# Fitting a nanobody to an MmeI-like N-terminal domain

How can one binder cover greasy side chains while also satisfying the acidic and hydroxyl groups beside them? That is the problem posed by this site on an MmeI-like N-terminal domain-containing protein from Pseudomonadota. All structures and binding outcomes here come from computation, not experiment.

Target: MNISQVEEKIKALGDTIDKVEFIFSLLECYGKPKASITRLKMVGRGSYNLAKKEGEVLWKKQVYYKSTVSDKLLSTIDEMKHSESAKKHQPRFIIAVNDTQLVAIDTLNS

Starting nanobody: QVQLVESGGGLVQAGGSLRLSCAASGSFSGAINVGWYRQAPGKQRELVAVIFGTGYTKYADSVEGRSTISSDNAKNTVYLQLSSLKPEDTAVYYCNAVYAILRRLFSVDPYWGQGTQVTVSS

Backbone model:
């Protein structure tokens, strides 16, 4: 059971293009180093972001993040939890957002 | 608990300028993003501009080139400067801020102001 799962309402994420900047800003709020976030934003050699699709973030041992556009929030986070990417890179937190909501799983407490 | 108060709206002639202000009762510290939205009668609310805690800014295509969002952290205020105003810019403008909840990881708390009316006459 997902006792660490958190669902919060985010009324203002109507513009899907900037949802990637949302996760970077959120990570800074939780004290992640700006240098690490800069490396997450890099493309190519030296990037910390292992995600293969634009707009997604996969940071080894730390976070796996996607945005979605509709009522697919719970199915998206469930798919991420069971993905090969999550198995291989072992993110501590798995996070999905849509235009109004955020859901997060702490994988060490599941 | 954060309260957001917008000011600076009013009646202005086309081609004119306005600066909207959004003051937070506490602080914008811990805000993931602060944005300006607008809603004209009979239309859906739309993004105008957003500034993230990282410093990144984004503008809607309809106002790009004639709007600027900025912050003054010492005054706990975010500004939207609008220039070359058009009758189509007539709307209620709302401030929105999304805060991280530091006590509970990956939890957020969104706030909305009451809105300020901008009316652009031709």
């Amino acid at each position: 059971m997902n006792i660490s799962q958190v669902e919060e309402k985010i009324k203002a994420l109507g513009d899907t293009i900037d949802k990637v900047e949302f996760i970077f800003s959120l990570l800074e709020c939780y004290g992640k180093p700006k240098a690490s976030i800069t490396r997450l934003k890099m493309v190519g050699r030296g990037s910390y972001n292992l995600a293969k699709k634009e707009g997604e973030v996969l940071w080894k041992k730390q976070v796996y993040y996607k945005s979605t556009v509709s009522d697919k929030l719970l199915s998206t986070i469930d798919e991420m939890k069971h993905s090969e990417s999550a198995k291989k890179h072992q993110p501590r937190f798995i996070i999905a957002v849509n235009d109004t909501q955020l859901v997060a799983i702490d994988t060490l407490n599941s | 608990q954060v309260q957001l108060v917008e000011s600076g709206g009013g009646l202005v002639q086309a081609g004119g300028s306005l600066r909207l202000s959004c003051a937070a009762s506490g602080s914008f510290s811990g805000a993931i993003n602060v944005g300006w939205y607008r809603q004209a009668p009979g239309k859906q609310r739309e993004l105008v501009a957003v500034i993230f805690g990282t410093g990144y800014t984004k503008y809607a295509d309809s106002v790009e080139g004639r709007s600027t969002i900025s912050s003054d952290n010492a005054k706990n205020t975010v500004y939207l400067q609008l220039s070359s105003l058009k009758p189509e810019d007539t709307a209620v403008y709302y401030c929105n801020a999304v805060y991280a909840i530091l006590r509970r990881l990956f939890s957020v708390d969104p706030y909305w102001g009451q809105g300020t009316q901008v009316t652009v006459s031709s």

Numbering runs sequentially along each chain, without an antibody scheme, and residues belong to the binder unless marked as the target's. Initially, the CDR1 and CDR2 loops meet the helix around target S25, while CDR3 covers target Y30 and nearby strands. Each round applies its swaps to the incumbent, the best design so far.

## Round 1: I32V

Problem: What does shortening this CDR1 side chain do?

Solution: I32V brings a predicted gain and is carried forward. Like isoleucine, valine rests against target F22, S25 and L26 and makes a backbone hydrogen bond to target S25. Nearby, F52 reaches target I17, and Y56 replaces K58 in packing against target D18. The smaller hydrophobic group may let neighbouring residues settle differently.

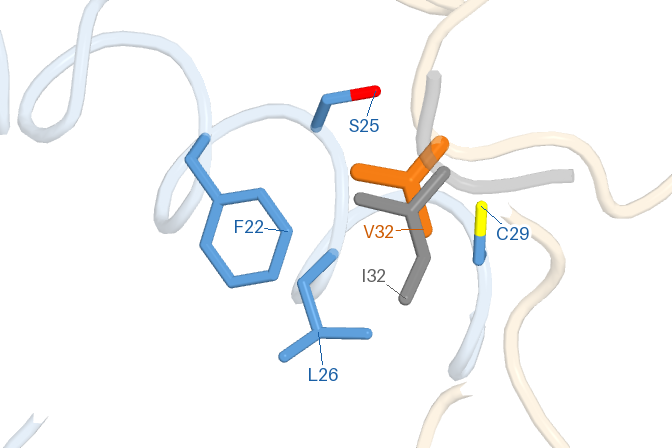
I32V beside target F22, S25, L26 and C29, with the old side chain gray, the new one orange and target residues blue. The close-ups each come from a single predicted structure, whose polar contacts are dashed; only those that persist from model to model count as bonds in the text.

## Round 2: G30V, F52W, Y56R

Problem: How do two enlargements and a positive charge fare together?

Solution: Predicted binding is far weaker, so the incumbent stays. Previously, G30 grazed target C29, F52 lay against target I17, D18, E21, F22 and S25, and Y56 hydrogen-bonded to target D18. The variant cannot be placed reliably. Tryptophan may be too bulky here, but no swap can be blamed individually.

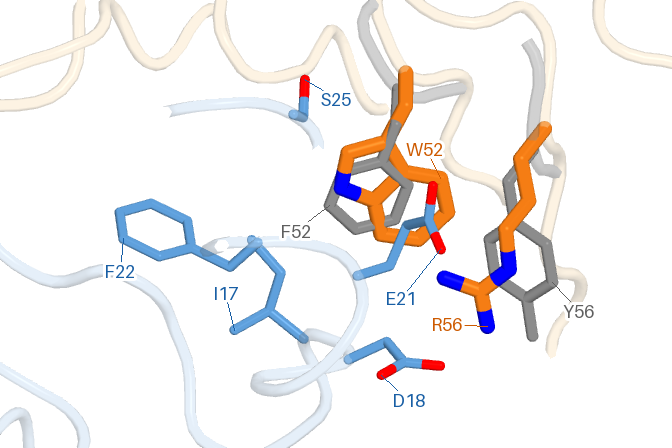
F52W and Y56R overlaid on the earlier pose, near target D18, E21 and F22.

## Round 3: A31S, L105I, S107T

Problem: What follows from three conservative swaps?

Solution: They produce a large predicted loss and are dropped. In the incumbent, A31 brushes target S25 and C29, L105 presses on target Y30 and F93, and S107 makes a backbone hydrogen bond to target Y30. No dependable arrangement emerges afterwards. Isoleucine and threonine both branch near the backbone, which might distort CDR3.

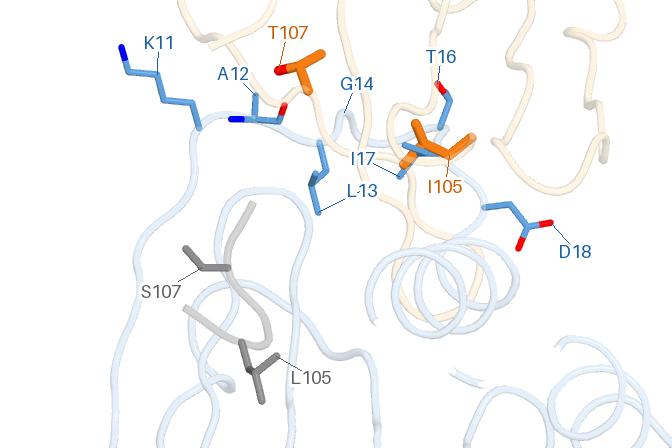
S107T and L105I overlaid on the earlier pose, with target K11, L13 and I17 among the residues drawn.

## Round 4: G53F

Problem: What happens when this CDR2 glycine acquires a ring?

Solution: G53F is predicted to be severely damaging and is discarded. Glycine makes a backbone hydrogen bond to target S25, whereas the variant has no trustworthy placement. A backbone so close to the helix probably leaves too little room for phenylalanine.

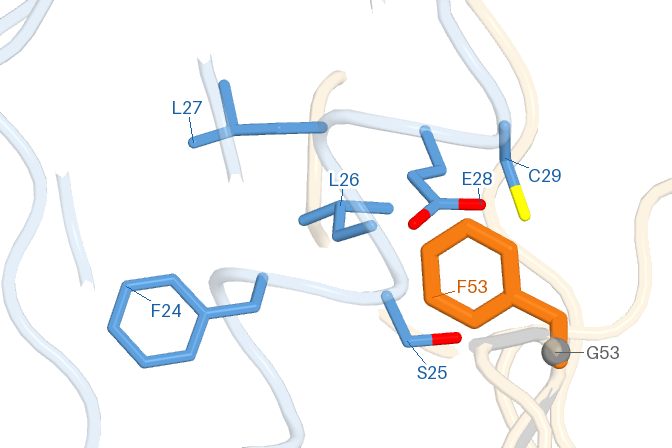
G53F overlaid on the earlier pose, beside target F24 through C29.

## Round 5: G53N, T54E, Y56N

Problem: How does a more polar CDR2 perform?

Solution: This combination is predicted to diminish binding sharply and is set aside. The original residues hydrogen-bond to target S25, E21 and D18, respectively, while the new contacts are uncertain. Glutamate near target E21 and E28 could be repelled, although its effect is not isolated.

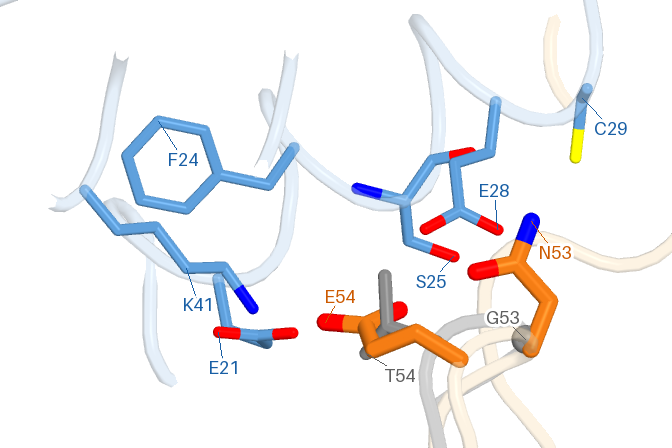
T54E and G53N overlaid on the earlier pose, near target E21, S25 and E28.

## Round 6: G53A

Problem: What does a single methyl group do at position 53?

Solution: G53A is predicted to be tolerated, with no clear change, so glycine remains. The backbone hydrogen bond to target S25 survives. V32 picks up target C29 as A100 loses it, and T54 leaves target E28. There appears to be space for a methyl group, though not for a ring.

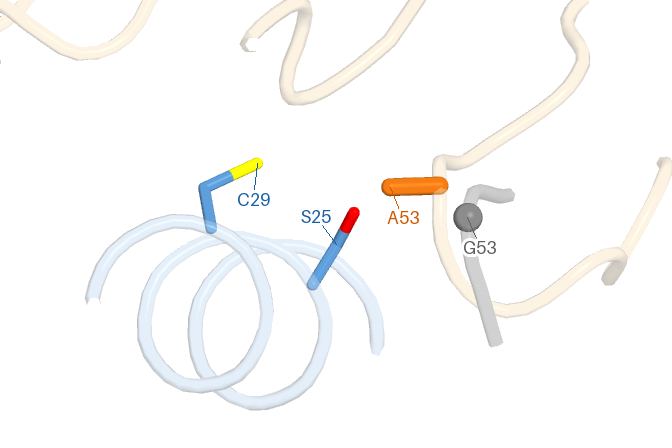
G53A beside target S25 and C29.

## Round 7: G30S, R103G, D109E

Problem: What comes of changing one CDR1 and two CDR3 residues?

Solution: Predicted binding is stronger, and all three swaps enter the incumbent. Position 30 still only skims target C29, and positions 103 and 109 lack lasting contacts before and after.

Elsewhere, K58 gains packing and a salt bridge with target D18, and L105 trades target Y30 for target A104. F52 leaves target I17, and Y56 stops packing against target D18. The benefit may come indirectly through loop shape, but this round cannot apportion it.

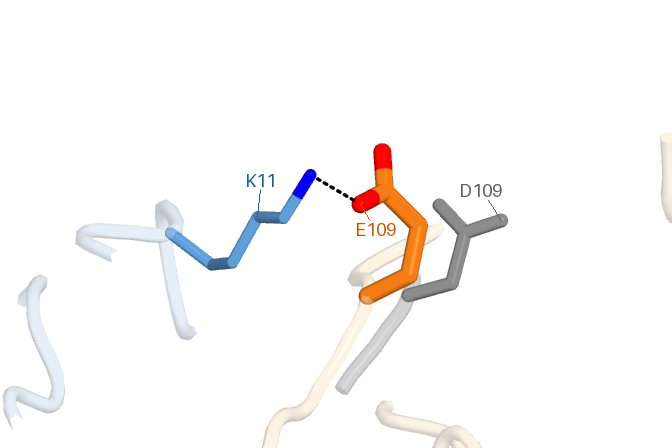
D109E beside target K11.

## Round 8: F52Y, F106L

Problem: What if one phenylalanine gains a hydroxyl and another becomes leucine?

Solution: The pair gives a large predicted loss and is not kept. The binder shifts, with Y52 retaining its packing and adding a hydrogen bond to the backbone of target D18. L106 holds target Y30, F93 and I95 but misses target L26 and L27, while L105 loses target A104 and I105. Leucine may underfill this hydrophobic patch, though tyrosine could also contribute.

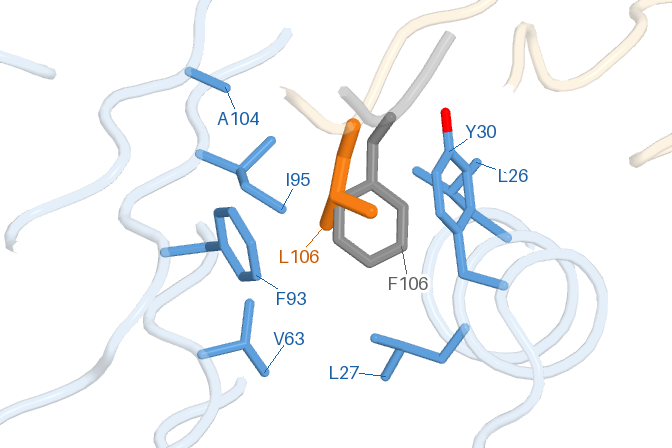
F106L among target L26, L27, Y30, F93 and I95.

## Round 9: E109D

Problem: What does restoring aspartate at position 109 do?

Solution: E109D is predicted to diminish binding greatly, so glutamate stays. E109 has no persistent target partner, and the variant cannot be positioned with confidence, so contacts do not explain the result. Earlier incumbents carried aspartate, suggesting that the need for glutamate depends on S30 or G103.

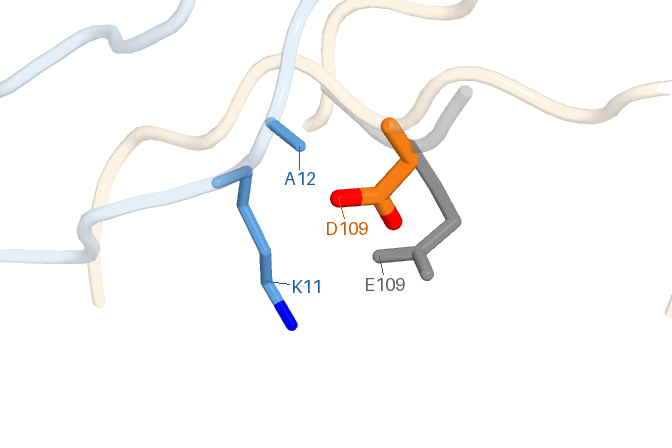
E109D overlaid on the earlier pose, near target K11 and A12.

## Round 10: Y56Q, R104K, S107D

Problem: How do an amide, a different base and a new acid combine?

Solution: A steep predicted loss leaves the incumbent in place. Beforehand, Y56 leans on target E21, R104 has no stable partner, and S107 makes a backbone hydrogen bond to target Y30. The variant's binding geometry is unresolved. Charge at position 107 might be costly so near a hydrophobic surface, but the three effects are inseparable.

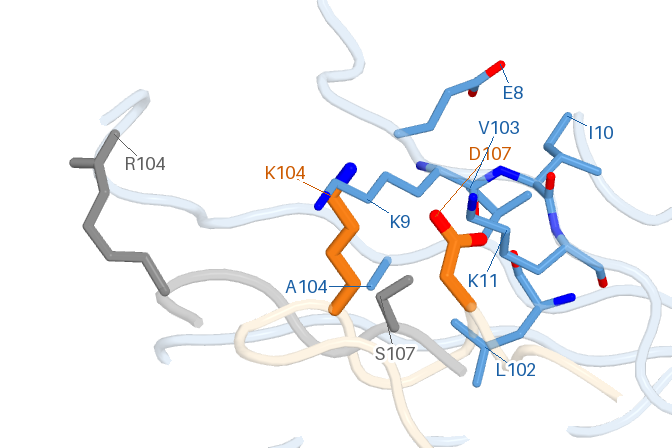
S107D and R104K overlaid on the earlier pose, with target E8 through K11 and L102 through A104.

## Round 11: S30G, F106M, V108L

Problem: What results from restoring glycine and exchanging two hydrophobic CDR3 residues?

Solution: Predicted binding is much weaker, and the swaps are dropped. S30 had light contact with target C29, as did V108 with target F22, L26 and L102, while F106 nestled among target L26, L27, Y30, F93 and I95. No reliable complex is obtained. Flexible methionine may substitute poorly for a flat ring, which would fit round 8, although neither round changes F106 alone.

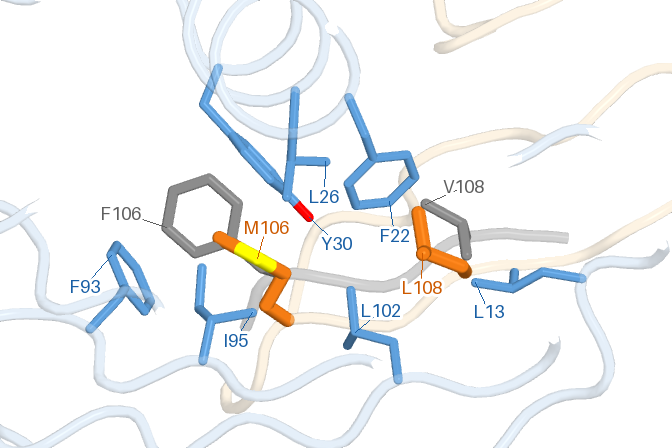
F106M and V108L with target F22, L26, Y30, F93 and I95.

## Round 12: G103L

Problem: How does leucine compare with glycine in this part of CDR3?

Solution: G103L is predicted to be damaging, so glycine is retained. Neither residue engages the target steadily. However, L105 moves from target A104 and I105 to target Y30, and E109 approaches the like-charged target E8. L105 also touched target Y30 in the last incumbent with R103, so glycine may permit a different loop shape.

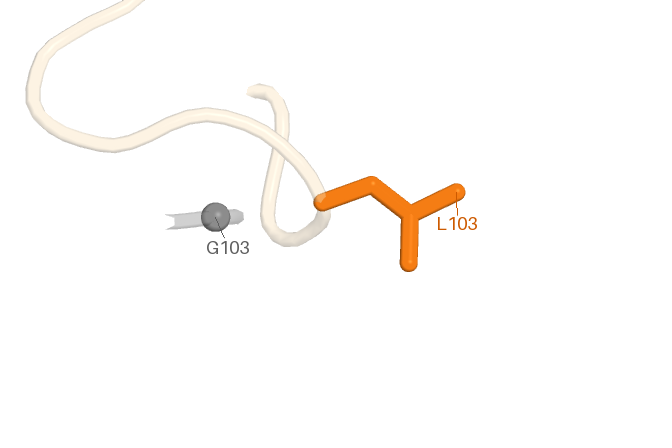
G103L, with no target residue near enough to draw.

## Round 13: T54I

Problem: What happens when this CDR2 threonine becomes nonpolar?

Solution: T54I yields a predicted loss and is discarded. Threonine hydrogen-bonds to target E21 and sits against target E21, F24 and S25, whereas isoleucine keeps no consistent contact. A small hydroxyl-bearing side chain probably suits the carboxylate better than a larger hydrocarbon does.

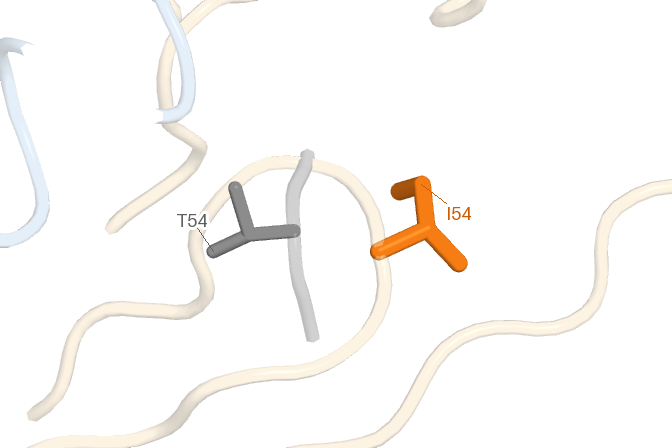
T54I with the old binder overlaid on the new pose and no target residue near enough to draw.

## Round 14: V98F

Problem: What does an aromatic ring do near the start of CDR3?

Solution: V98F is predicted to be highly damaging, and the incumbent stands. Valine only just reaches target F22, and the variant has no credible docked position. The ring may overfill the available gap.

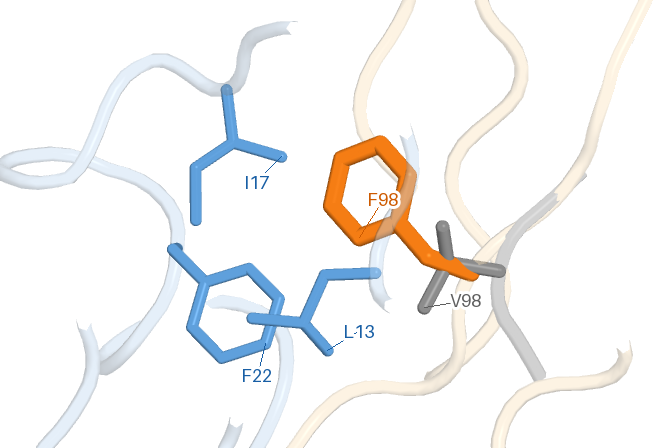
V98F overlaid on the earlier pose, near target L13, I17 and F22.

## Round 15: Y56V, V98I

Problem: What follows from shrinking position 56 while enlarging position 98?

Solution: Together these swaps are predicted to boost binding, and both are adopted. V56 preserves tyrosine's packing against target E21, while I98 turns a glancing touch on target F22 into proper packing. One extra carbon plausibly fills a gap too small for phenylalanine, but neither swap is tested alone.

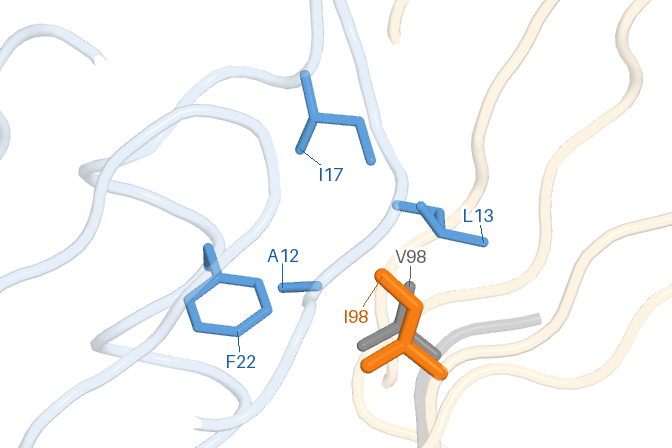
V98I beside target A12, L13, I17 and F22.

## Round 16: R104P

Problem: How does CDR3 respond to a proline?

Solution: R104P leaves predicted binding about level, so arginine stays. Proline loses the backbone hydrogen bond to target Y30 and merely brushes target F93 and D106. L105 gains a backbone hydrogen bond to target Y30 as F106 loses one. The loop seems to compensate by rearranging, and the arginine side chain appears dispensable.

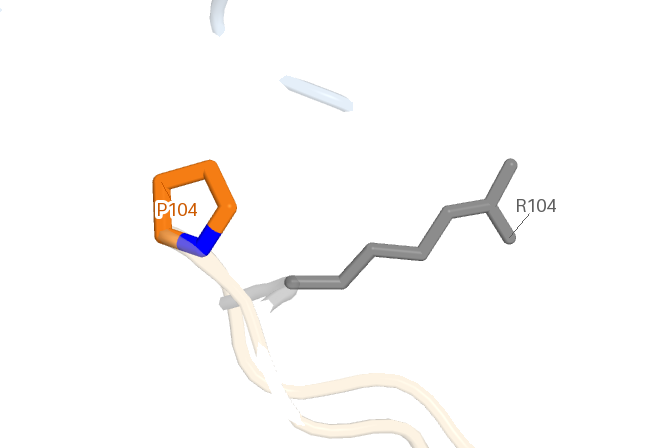
R104P with the old binder overlaid on the new pose and no target residue near enough to draw.

## The resulting design

The best design comes from round 15 and carries G30S, I32V, Y56V, V98I, R103G and D109E. Its predicted binding is far stronger than the starting nanobody's, and its interface is modelled with confidence.

Final nanobody: QVQLVESGGGLVQAGGSLRLSCAASGSFSSAVNVGWYRQAPGKQRELVAVIFGTGVTKYADSVEGRSTISSDNAKNTVYLQLSSLKPEDTAVYYCNAIYAILGRLFSVEPYWGQGTQVTVSS

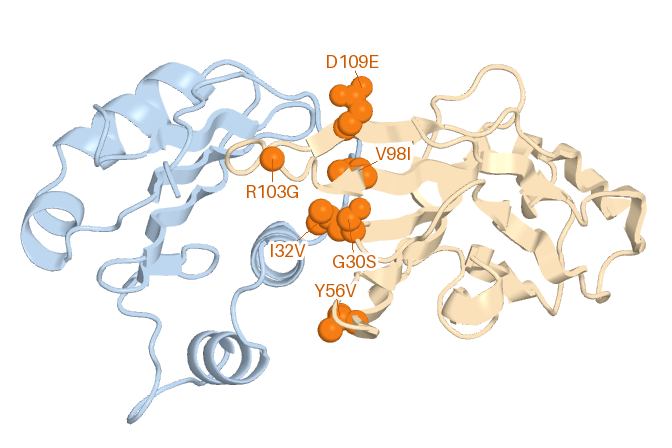
The whole final complex, with the target pale blue, the binder pale orange and side chains changed from the start shown as orange spheres.

## What this target wants from a binder

The predictions favor closely sized hydrophobic side chains along the helix, where V32, F52 and I98 gather around target F22. In CDR3, they favor an aromatic F106 spanning helix and strand residues, with L105 alongside and backbone hydrogen bonds from I101, R104, F106 and S107 to target Y30. The support for F52, I98, L105 and F106 rests on contacts and combined swaps.

At the polar edge, they favor glycine or alanine at position 53, the hydroxyl-bearing T54 facing target E21, and positive K58 facing target D18. Valine suffices at position 56. G103 and E109 are also preferred in this design, despite lacking steady contacts.

The predictions argue against phenylalanine at 53 or 98, isoleucine at 54, leucine at 103 and shortening E109. More tentatively, they discourage replacing the rings at 52 and 106 or adding acids at 54 and 107.